# Fitting a nanobody to a helix and strand surface

The surface this binder covers is made of a helix, neighbouring strands and adjoining loops, with hydrophobic side chains and exposed backbone among charged residues. It belongs to 2-amino-4-hydroxy-6-hydroxymethyldihydropteridine diphosphokinase, a folate biosynthesis enzyme from Bacillota. All structures and binding effects described here come from computational prediction, not from laboratory measurement.

Target sequence: MSRAVLSLGSNLGDREKNIRGAIRSLSLLPHTNCLKISDIYETEPVGFADQPLFLNAAAIIETQLTPHALLGACLGIEAALGRVRKFQNGPRVIDIDLLVYENITLNHSELTLPHPRMGERGFVLVPLADLFPDGNVLGFDFSRAIQRKKHDGVRKYKIPSP

Starting nanobody (VHH) sequence: EVQLQASGGGLVQPGGSLRLSCAASGITISDYVMSWYRQAPGKQREVVATIFDNGLTIYQDSVEGRFTISRDMAKNTVYLQMNSLKPEDTAVYFCNAIDRENPRLNYWGQGTQVTVSS

Structure prediction before any mutation:
């Protein structure tokens, strides 16, 4: 079993339901458990300001899936949940990004780990700080990125009562 | 030393309600991912509901809106309130705890039988 860190995002439809649905789908993957979820944050879109606001969260999973198998599974879940991309950085039902896979560094055309732009994205780093307050993300040091990232355009989303 | 004591099962008519309890000892439930699983005869064990340390809850599609997972930290107990029960909910229900810092620490309670039949 290896641990991995995922970023989840949604700005179409019932965004909270989409985030929860993605977490449920990840928990159904073979030999995979979700260990921890960040709080949900509402964030301003990157690129087109004319989009609805995102909900974003981060998750820690454990899995026996290899990094590429896990990537394929994430892409499959996005497709099954109705991912819509009309243009780069456009609105999405659900977006699931593989950020870090424990003890694995990859630089392949289909998969780069750690994710090459995670250290630049407040909508990734703010939820990650819930899971890794010291900035040590499964052995990869993001402490400076987390310390420097301001909460501009990122705010905690109130979780509805059951 | 870790024990998860599941209780509250029984025989109930369709449309009825039951409340399952999972009393934990040897762990503090706020440090764990707590789940209810169920296993019907001839089927694989499946996750029904999960509550994370921050209180976020996830449900299987077939039970969402009917079942509610909750915690009582003072009693160190996890609950599954099951409403509008259907015959297809008939199964043995299991409580599960996973340590999010050390997931090899994965604990199971004994099952409690839920039977929904007219």
């Amino acid at each position: 079993m290896s641990r991995a860190v995922l970023s989840l995002g949604s700005n179409l439809g019932d965004r909270e339901k989409n985030i929860r649905g993605a977490i449920r789908s990840l928990s159904l993957l073979p030999h995979t458990n979700c260990l921890k979820i960040s709080d949900i944050y509402e964030t301003e879109p990157v690129g087109f300001a004319d989009q609805p606001l995102f909900l974003n969260a981060a998750a820690i999973i454990e899995t026996q899936l290899t990094p590429h198998a896990l990537l394929g599974a994430c892409l499959g879940i996005e497709a099954a949940l109705g991912r819509v991309r009309k243009f780069q950085n456009g609105p999405r039902v659900i977006d699931i990004d593989l950020l870090v896979y424990e003890n694995i560094t990859l630089n392949h055309s289909e998969l780069t780990l750690p994710h090459p732009r995670m250290g630049e994205r407040g909508f990734v780093l703010v939820p990650l700080a819930d899971l890794f307050p010291d900035g040590n993300v499964l052995g990869f040091d993001f402490s400076r990125a987390i310390q420097r990232k301001k909460h501009d355009g990122v705010r905690k989303y109130k979780i509805p009562s059951p | 030393e870790v024990q998860l004591q599941a209780s509250g099962g029984g025989l109930v008519q369709p449309g009825g309600s039951l409340r399952l309890s999972c009393a934990a000892s040897g762990i503090t439930i706020s440090d764990y991912v707590m789940s209810w699983y169920r296993q019907a005869p001839g089927k694989q064990r499946e996750v029904v509901a999960t509550i994370f340390d921050n209180g976020l809850t996830i449900y299987q599609d077939s039970v969402e809106g009917r079942f509610t997972i909750s915690r009582d930290m003072a009693k160190n107990t996890v609950y599954l309130q099951m409403n509008s029960l259907k015959p297809e909910d008939t199964a043995v229900y299991f409580c599960n705890a996973i340590d999010r810092e050390n997931p090899r620490l994965n604990y199971w309670g004994q099952g409690t039988q839920v039977t929904v039949s007219s």

Residues are numbered sequentially along each chain, without an antibody numbering scheme. At the start, the binder's CDR2 reaches from the target's helix (R20, I23, R24) across a strand (C34 to I37) to the following loop (S38 to I40). CDR1 and CDR3 meet at target L35, and framework D61 forms a salt bridge with target R24. Each candidate is made from the running best, initially this starting design.

## Candidate 1: I98L, R100A and N106R

In the binder's CDR3, I98 grazes target N33 and L35, and N106 makes no steady contact. R100 packs against target L35 and K36, bringing positive charges close together. If these edits are introduced, the predicted verdict for binding is improvement, and all are carried forward.

A100 keeps the packing without the charge. L98 lightly touches target C34 and L35, R106 just reaches target N33 and E62, and binder V33 loosens its contact with L35. Relief of repulsion from K36 is a plausible reason, though no edit is tested alone.

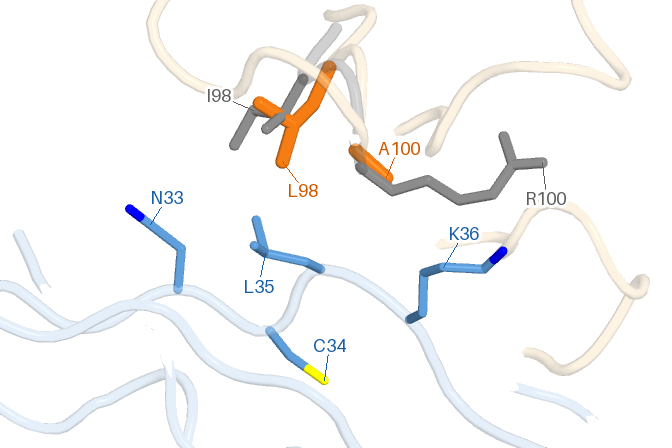
R100A and I98L beside target N33, C34, L35 and K36, with old side chains gray, new ones orange and target residues blue. In every panel, a dashed line is a polar contact in that particular model; the text goes by what most predictions agree on, which may be fewer bonds.

## Candidate 2: L56S

Binder L56, in CDR2, packs against target I37 and I40. For the L56S variant, predicted affinity declines sharply, and the edit is dropped.

No reliable bound arrangement emerges. Serine is short and polar, so it probably cannot cover the isoleucines as leucine does.

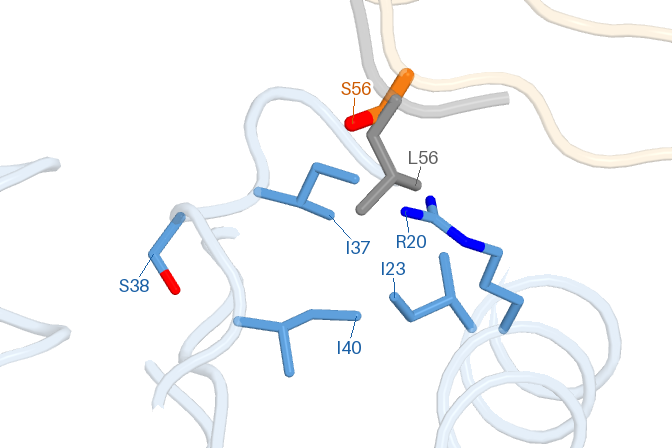
L56S with target R20, I23, I37, S38 and I40.

## Candidate 3: N54D

Binder N54, in CDR2, hydrogen bonds to target D39 and to the backbone of I37 and S38. Applied to this binder, N54D is predicted to be highly detrimental to binding, so N54 stays.

The variant cannot be placed on the target with confidence. Aspartate has nearly the shape of asparagine, but it lacks the amide's hydrogen bond donor and would bring a negative charge near D39. Either could undo this polar network.

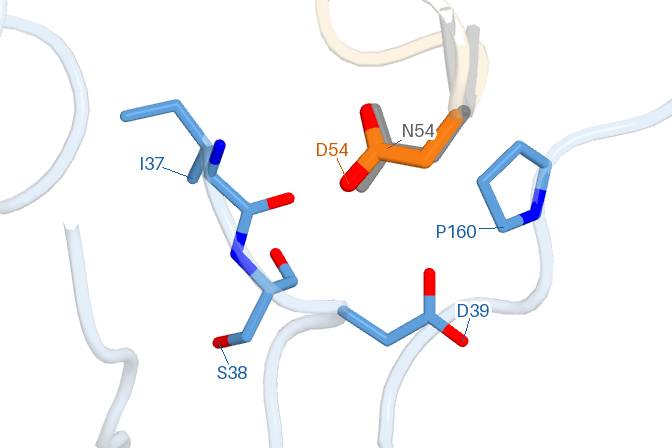
N54D laid onto the earlier design's pose, with target I37, S38, D39 and P160.

## Candidate 4: A100V, P103L and R106N

In CDR3, A100 packs against target L35 and K36, P103 rests on L35 and E62, and R106 grazes N33 and E62. In the presence of these edits, modelled binding appears greatly diminished, and none is kept.

V100 retains L35 but loses K36, N106 has no steady partner, and L103 touches the same residues as the proline. The lost contacts may matter, but these modest differences do not clearly explain so large a fall.

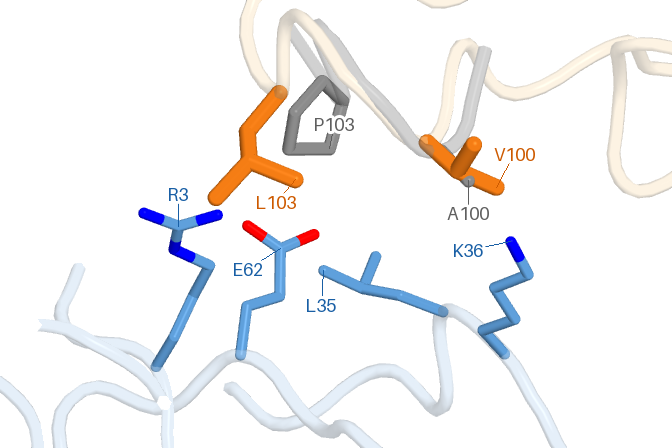
P103L and A100V with target R3, L35, K36 and E62.

## Candidate 5: D53W, N54K and P103K

In CDR2, D53 lightly touches target K36, while N54 bonds to I37, S38 and D39. In CDR3, P103 packs against target L35 and E62. The binder with these edits is predicted to underperform the running best by a wide margin and is set aside.

Its position on the target is uncertain. Losing the N54 amide is a likely contributor, and added bulk and positive charge near K36 could compound the problem.

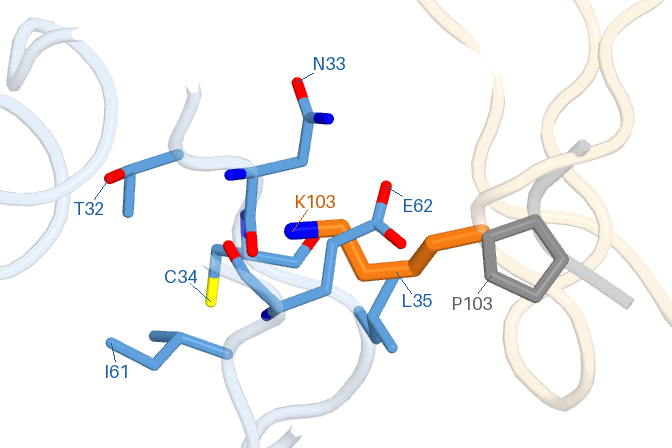
P103K laid onto the earlier design's pose, with target T32, N33, C34, L35, I61 and E62.

## Candidate 6: F52V and E101I

F52 in CDR2 packs against target I23, C34 and I37, whereas E101 in CDR3 only brushes target K36. When you put F52V and E101I into the binder, predicted affinity falls steeply, so both are discarded.

No dependable complex is obtained. Valine is probably too short to span the patch between helix and strand, although removing an acid near K36 may also count.

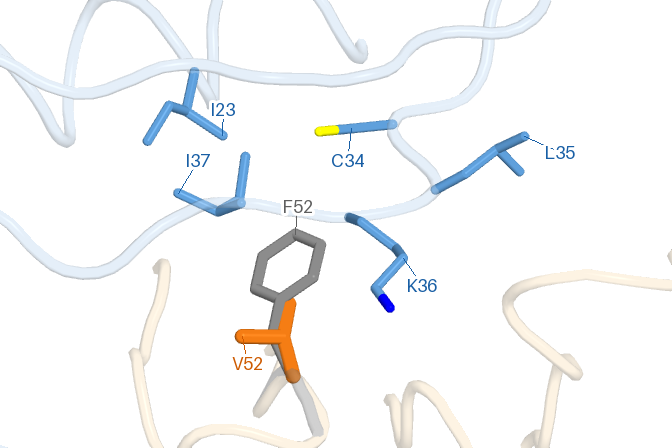
F52V laid onto the earlier design's pose, with target I23, C34, L35, K36 and I37.

## Candidate 7: V33T

Binder V33, in CDR1, makes only slight contact with target L35. If V33T is introduced, binding is expected to improve, and this candidate becomes the running best.

T33 hydrogen bonds to the backbone of L35, and binder F52 gains packing against target K36. Threonine resembles valine with a hydroxyl in place of a methyl, so it likely satisfies an exposed backbone group without needing more room.

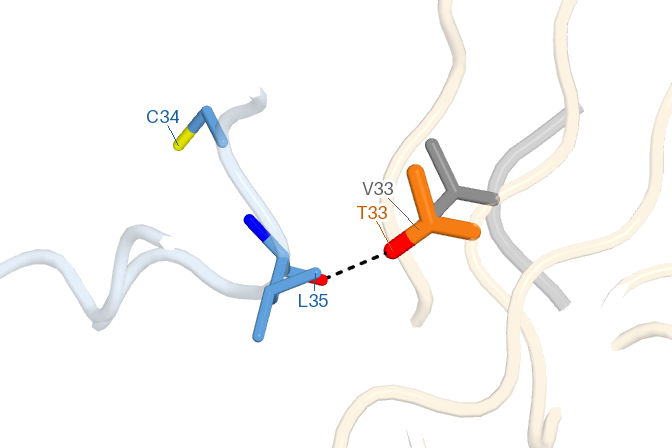
V33T with target C34 and L35.

## Candidate 8: F52L, P103A and R106K

Binder F52 now lies along target C34 to I37. In CDR3, P103 packs against target L35, and R106 forms a salt bridge with target E62. For this variant, computed affinity declines heavily, and the running best stands.

The prediction settles on no trustworthy pose. Each edit keeps the broad chemical class but shrinks the side chain, suggesting that shape and reach matter, though their separate costs are unknown.

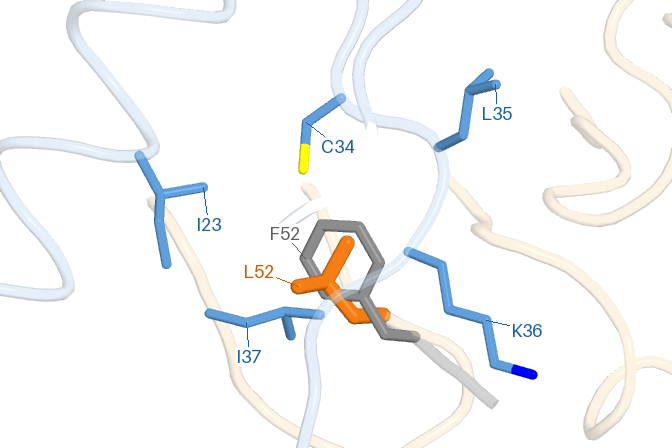
F52L with target I23, C34, L35, K36 and I37.

## Candidate 9: L56P

Binder L56 here packs against target R20, I37 and I40. Applied to this binder, L56P is predicted to be severely detrimental and is not retained.

P56 reaches only I37, and binder N54 loses its bond to the backbone of target S38. Like serine, proline lacks leucine's reach, and its constrained backbone may also distort CDR2.

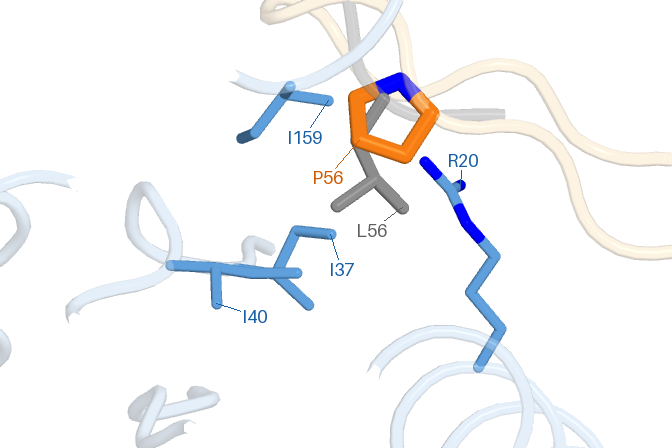
L56P with target R20, I37, I40 and I159.

## Candidate 10: T57V

Binder T57, in CDR2, hydrogen bonds to target R20 through its own backbone. In the presence of T57V, predicted binding appears essentially unaffected, and the running best keeps T57.

V57 makes the same bond. The threonine hydroxyl seems dispensable because the main chain supplies the contact.

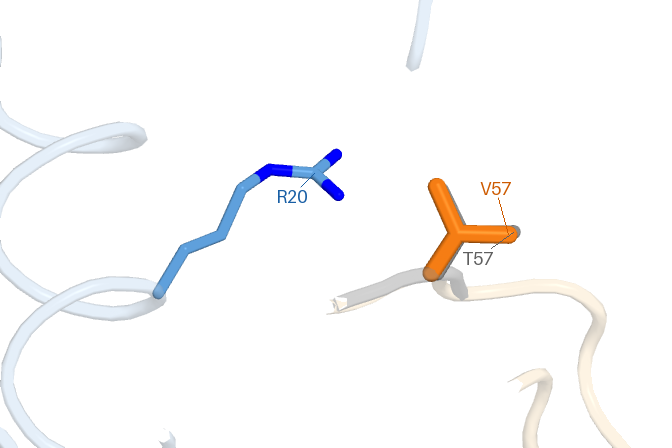
T57V with target R20.

## Candidate 11: F52L, L56F and Y59L

Within CDR2, F52 covers target C34 to I37, L56 packs against R20, I37 and I40, and the backbone of Y59 bonds to R24. The binder with these edits is predicted to fall far short of the running best and is dropped.

L52 loses L35, F56 loses I40, and L59 only grazes R24. Binder N54 gives up its bonds to target S38 and D39, while binder I58 trades R20 for C34. The loop seems to sit differently, so hydrophobic replacements can apparently disturb nearby polar contacts.

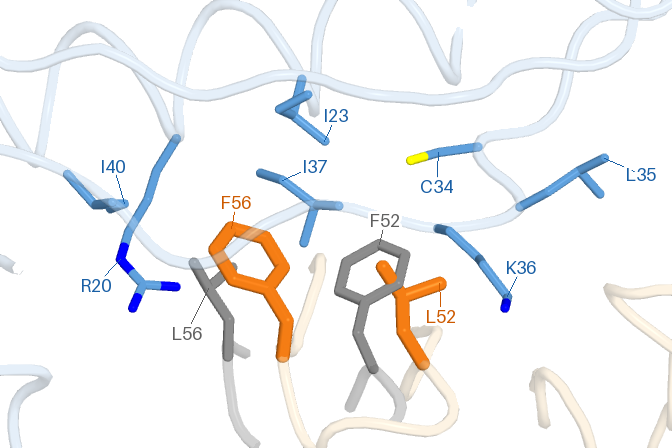
F52L and L56F with target R20, I23, C34, L35, K36, I37 and I40.

## Candidate 12: N54I

Binder N54 holds target I37, S38 and D39 through hydrogen bonds. When you put N54I into the binder, modelled affinity falls, and the asparagine stays.

I54 merely packs against I37. Binder F52 exchanges target L35 for I23, and binder L56 exchanges I40 for I159. As with aspartate, the likely problem is the missing amide, for which hydrophobic packing does not fully compensate.

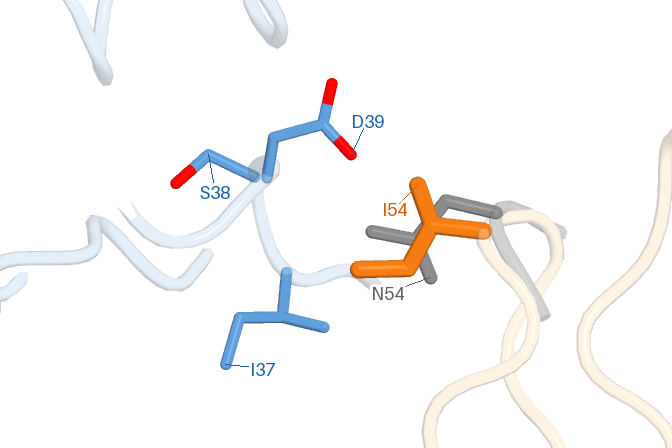
N54I with target I37, S38 and D39.

## Candidate 13: Y59F

Binder Y59, in CDR2, bonds to target R24 through its backbone. If Y59F is introduced, the predicted verdict is little or no change, and the edit is not adopted.

F59 preserves the bond, which suggests that the tyrosine hydroxyl contributes little to this interface.

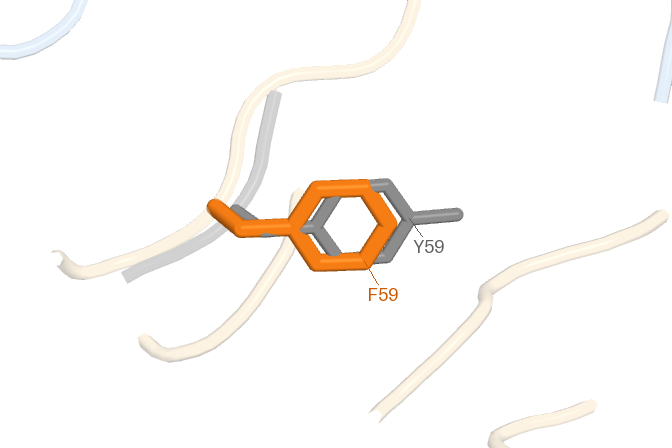
Y59F, with no target residue close enough to be drawn.

## Candidate 14: D53Y, G55N and L98W

In CDR2, D53 packs against target K36 and forms a salt bridge with it, while G55 has no steady contact. L98 in CDR3 packs against target L35. For this variant, predicted affinity declines markedly, and all the edits are discarded.

Y53 still touches K36 and bonds to the backbone of target I37, but the salt bridge is gone. W98 adds target N33, N55 finds no partner, and binder F52 loses L35. The new contacts may be outweighed by the lost charge pair, by crowding, or by strain from replacing a flexible glycine.

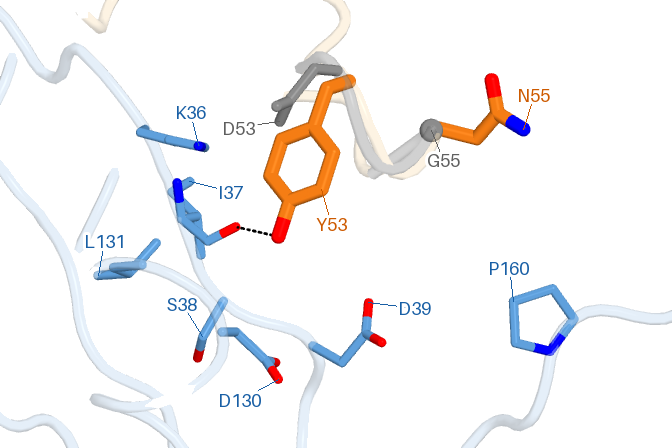
D53Y and G55N with target K36, I37, S38, D39, D130, L131 and P160.

## Candidate 15: N54D and L56Y

In CDR2, N54 bonds to target I37, S38 and D39, and L56 packs against R20, I37 and I40. Applied together, N54D and L56Y are predicted to be very harmful to binding, so neither is kept.

No convincing bound structure results. N54D alone has the same effect in candidate 3, so little can be inferred about tyrosine at position 56.

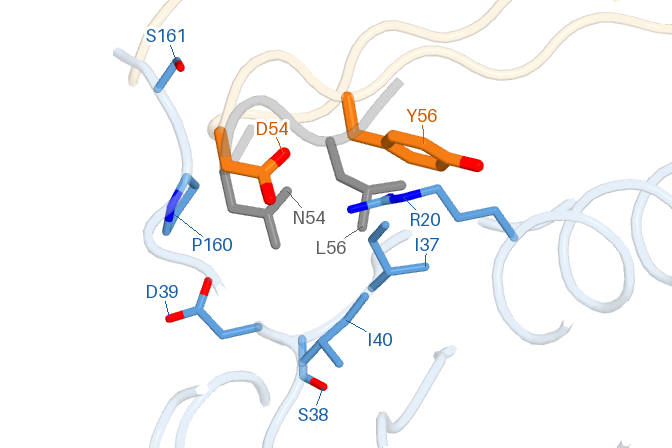
N54D and L56Y with target R20, I37, S38, D39, I40, P160 and S161.

## Candidate 16: F52Y and P103L

F52 in CDR2 packs along target C34 to I37, and P103 in CDR3 rests on L35. In the presence of F52Y and P103L, computed binding appears enhanced, and both enter the running best.

Y52 keeps the ring's packing and adds a hydrogen bond to the backbone of C34. L103 packs against target L35, K36 and I60, and its backbone bonds to target R3. Binder A100 gains a backbone bond to K36, and binder R104 packs against R3 despite their like charges. Meanwhile, binder L56 loses I40 and A100 loses L35.

The added hydroxyl and a resettled CDR3 could both contribute. P103L also occurs in the much poorer candidate 4, so it does not guarantee a gain.

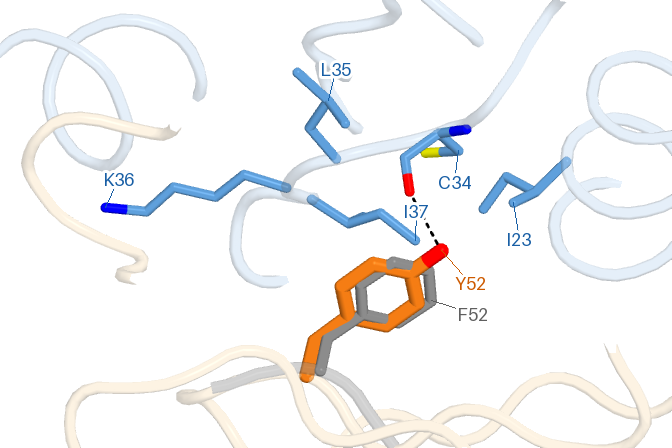
F52Y with target I23, C34, L35, K36 and I37.

## Candidate 17: Y52F and L103V

Binder Y52 covers target C34 to I37 and bonds to the C34 backbone. Binder L103 packs against target L35, K36 and I60 and bonds to R3. The binder with Y52F and L103V is predicted to underperform the running best considerably and is set aside.

F52 loses the hydrogen bond and exchanges L35 for I23. V103 packs only against R3 and L35, without the backbone bond. Binder A100 loses its bond to K36 and R104 its packing on R3, although L56 regains I40. This supports the value of Y52 and L103 together without separating their roles.

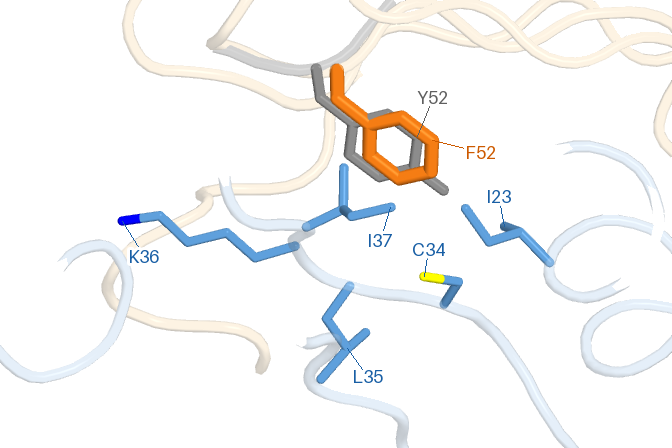
Y52F with target I23, C34, L35, K36 and I37.

## What this target wants from a binder

The overall best is candidate 16, which carries V33T, F52Y, I98L, R100A, P103L and N106R. Its interface is modelled with confidence, and it is predicted to bind far better than the starting design.

Final sequence: EVQLQASGGGLVQPGGSLRLSCAASGITISDYTMSWYRQAPGKQREVVATIYDNGLTIYQDSVEGRFTISRDMAKNTVYLQMNSLKPEDTAVYFCNALDAENLRLRYWGQGTQVTVSS

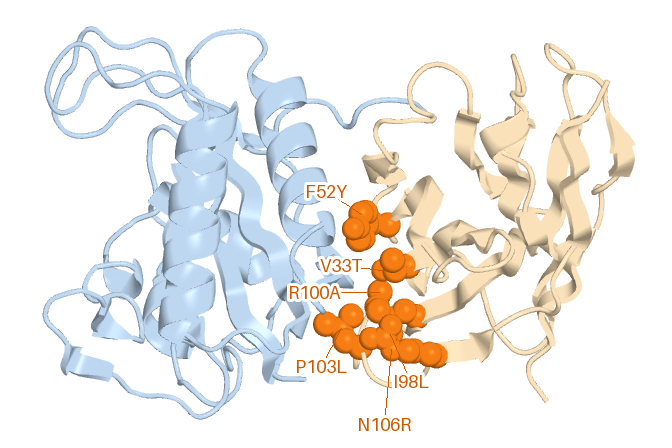
The whole final complex, with the target pale blue, the binder pale orange and side chains that differ from the start as orange spheres.

The predictions favor a binder that combines hydrophobic cover with hydrogen bonds to the target's backbone from C34 to S38. That means threonine at binder position 33, an aromatic ring at 52, and asparagine at 54. In the best design the ring is tyrosine, paired with leucine at 103, which joins L98 around target L35. Leucine is favored at 56, beside target I37, while binder I58 covers the helix throughout the successive best designs.

Around this core, the favored design pairs binder D53 with target K36, binder D61 and E64 with target R24, and binder R106 with target E62. It also keeps position 100 small and uncharged beside K36. Positions 57 and 59 tolerate the conservative edits tried, probably because their bonds use the backbone.

The predictions argue most directly against replacing N54, especially with an acid, and against serine or proline at 56. Smaller aliphatic residues at 52 and bulky aromatics at 53 also accompany large predicted losses, though only in combination with other edits.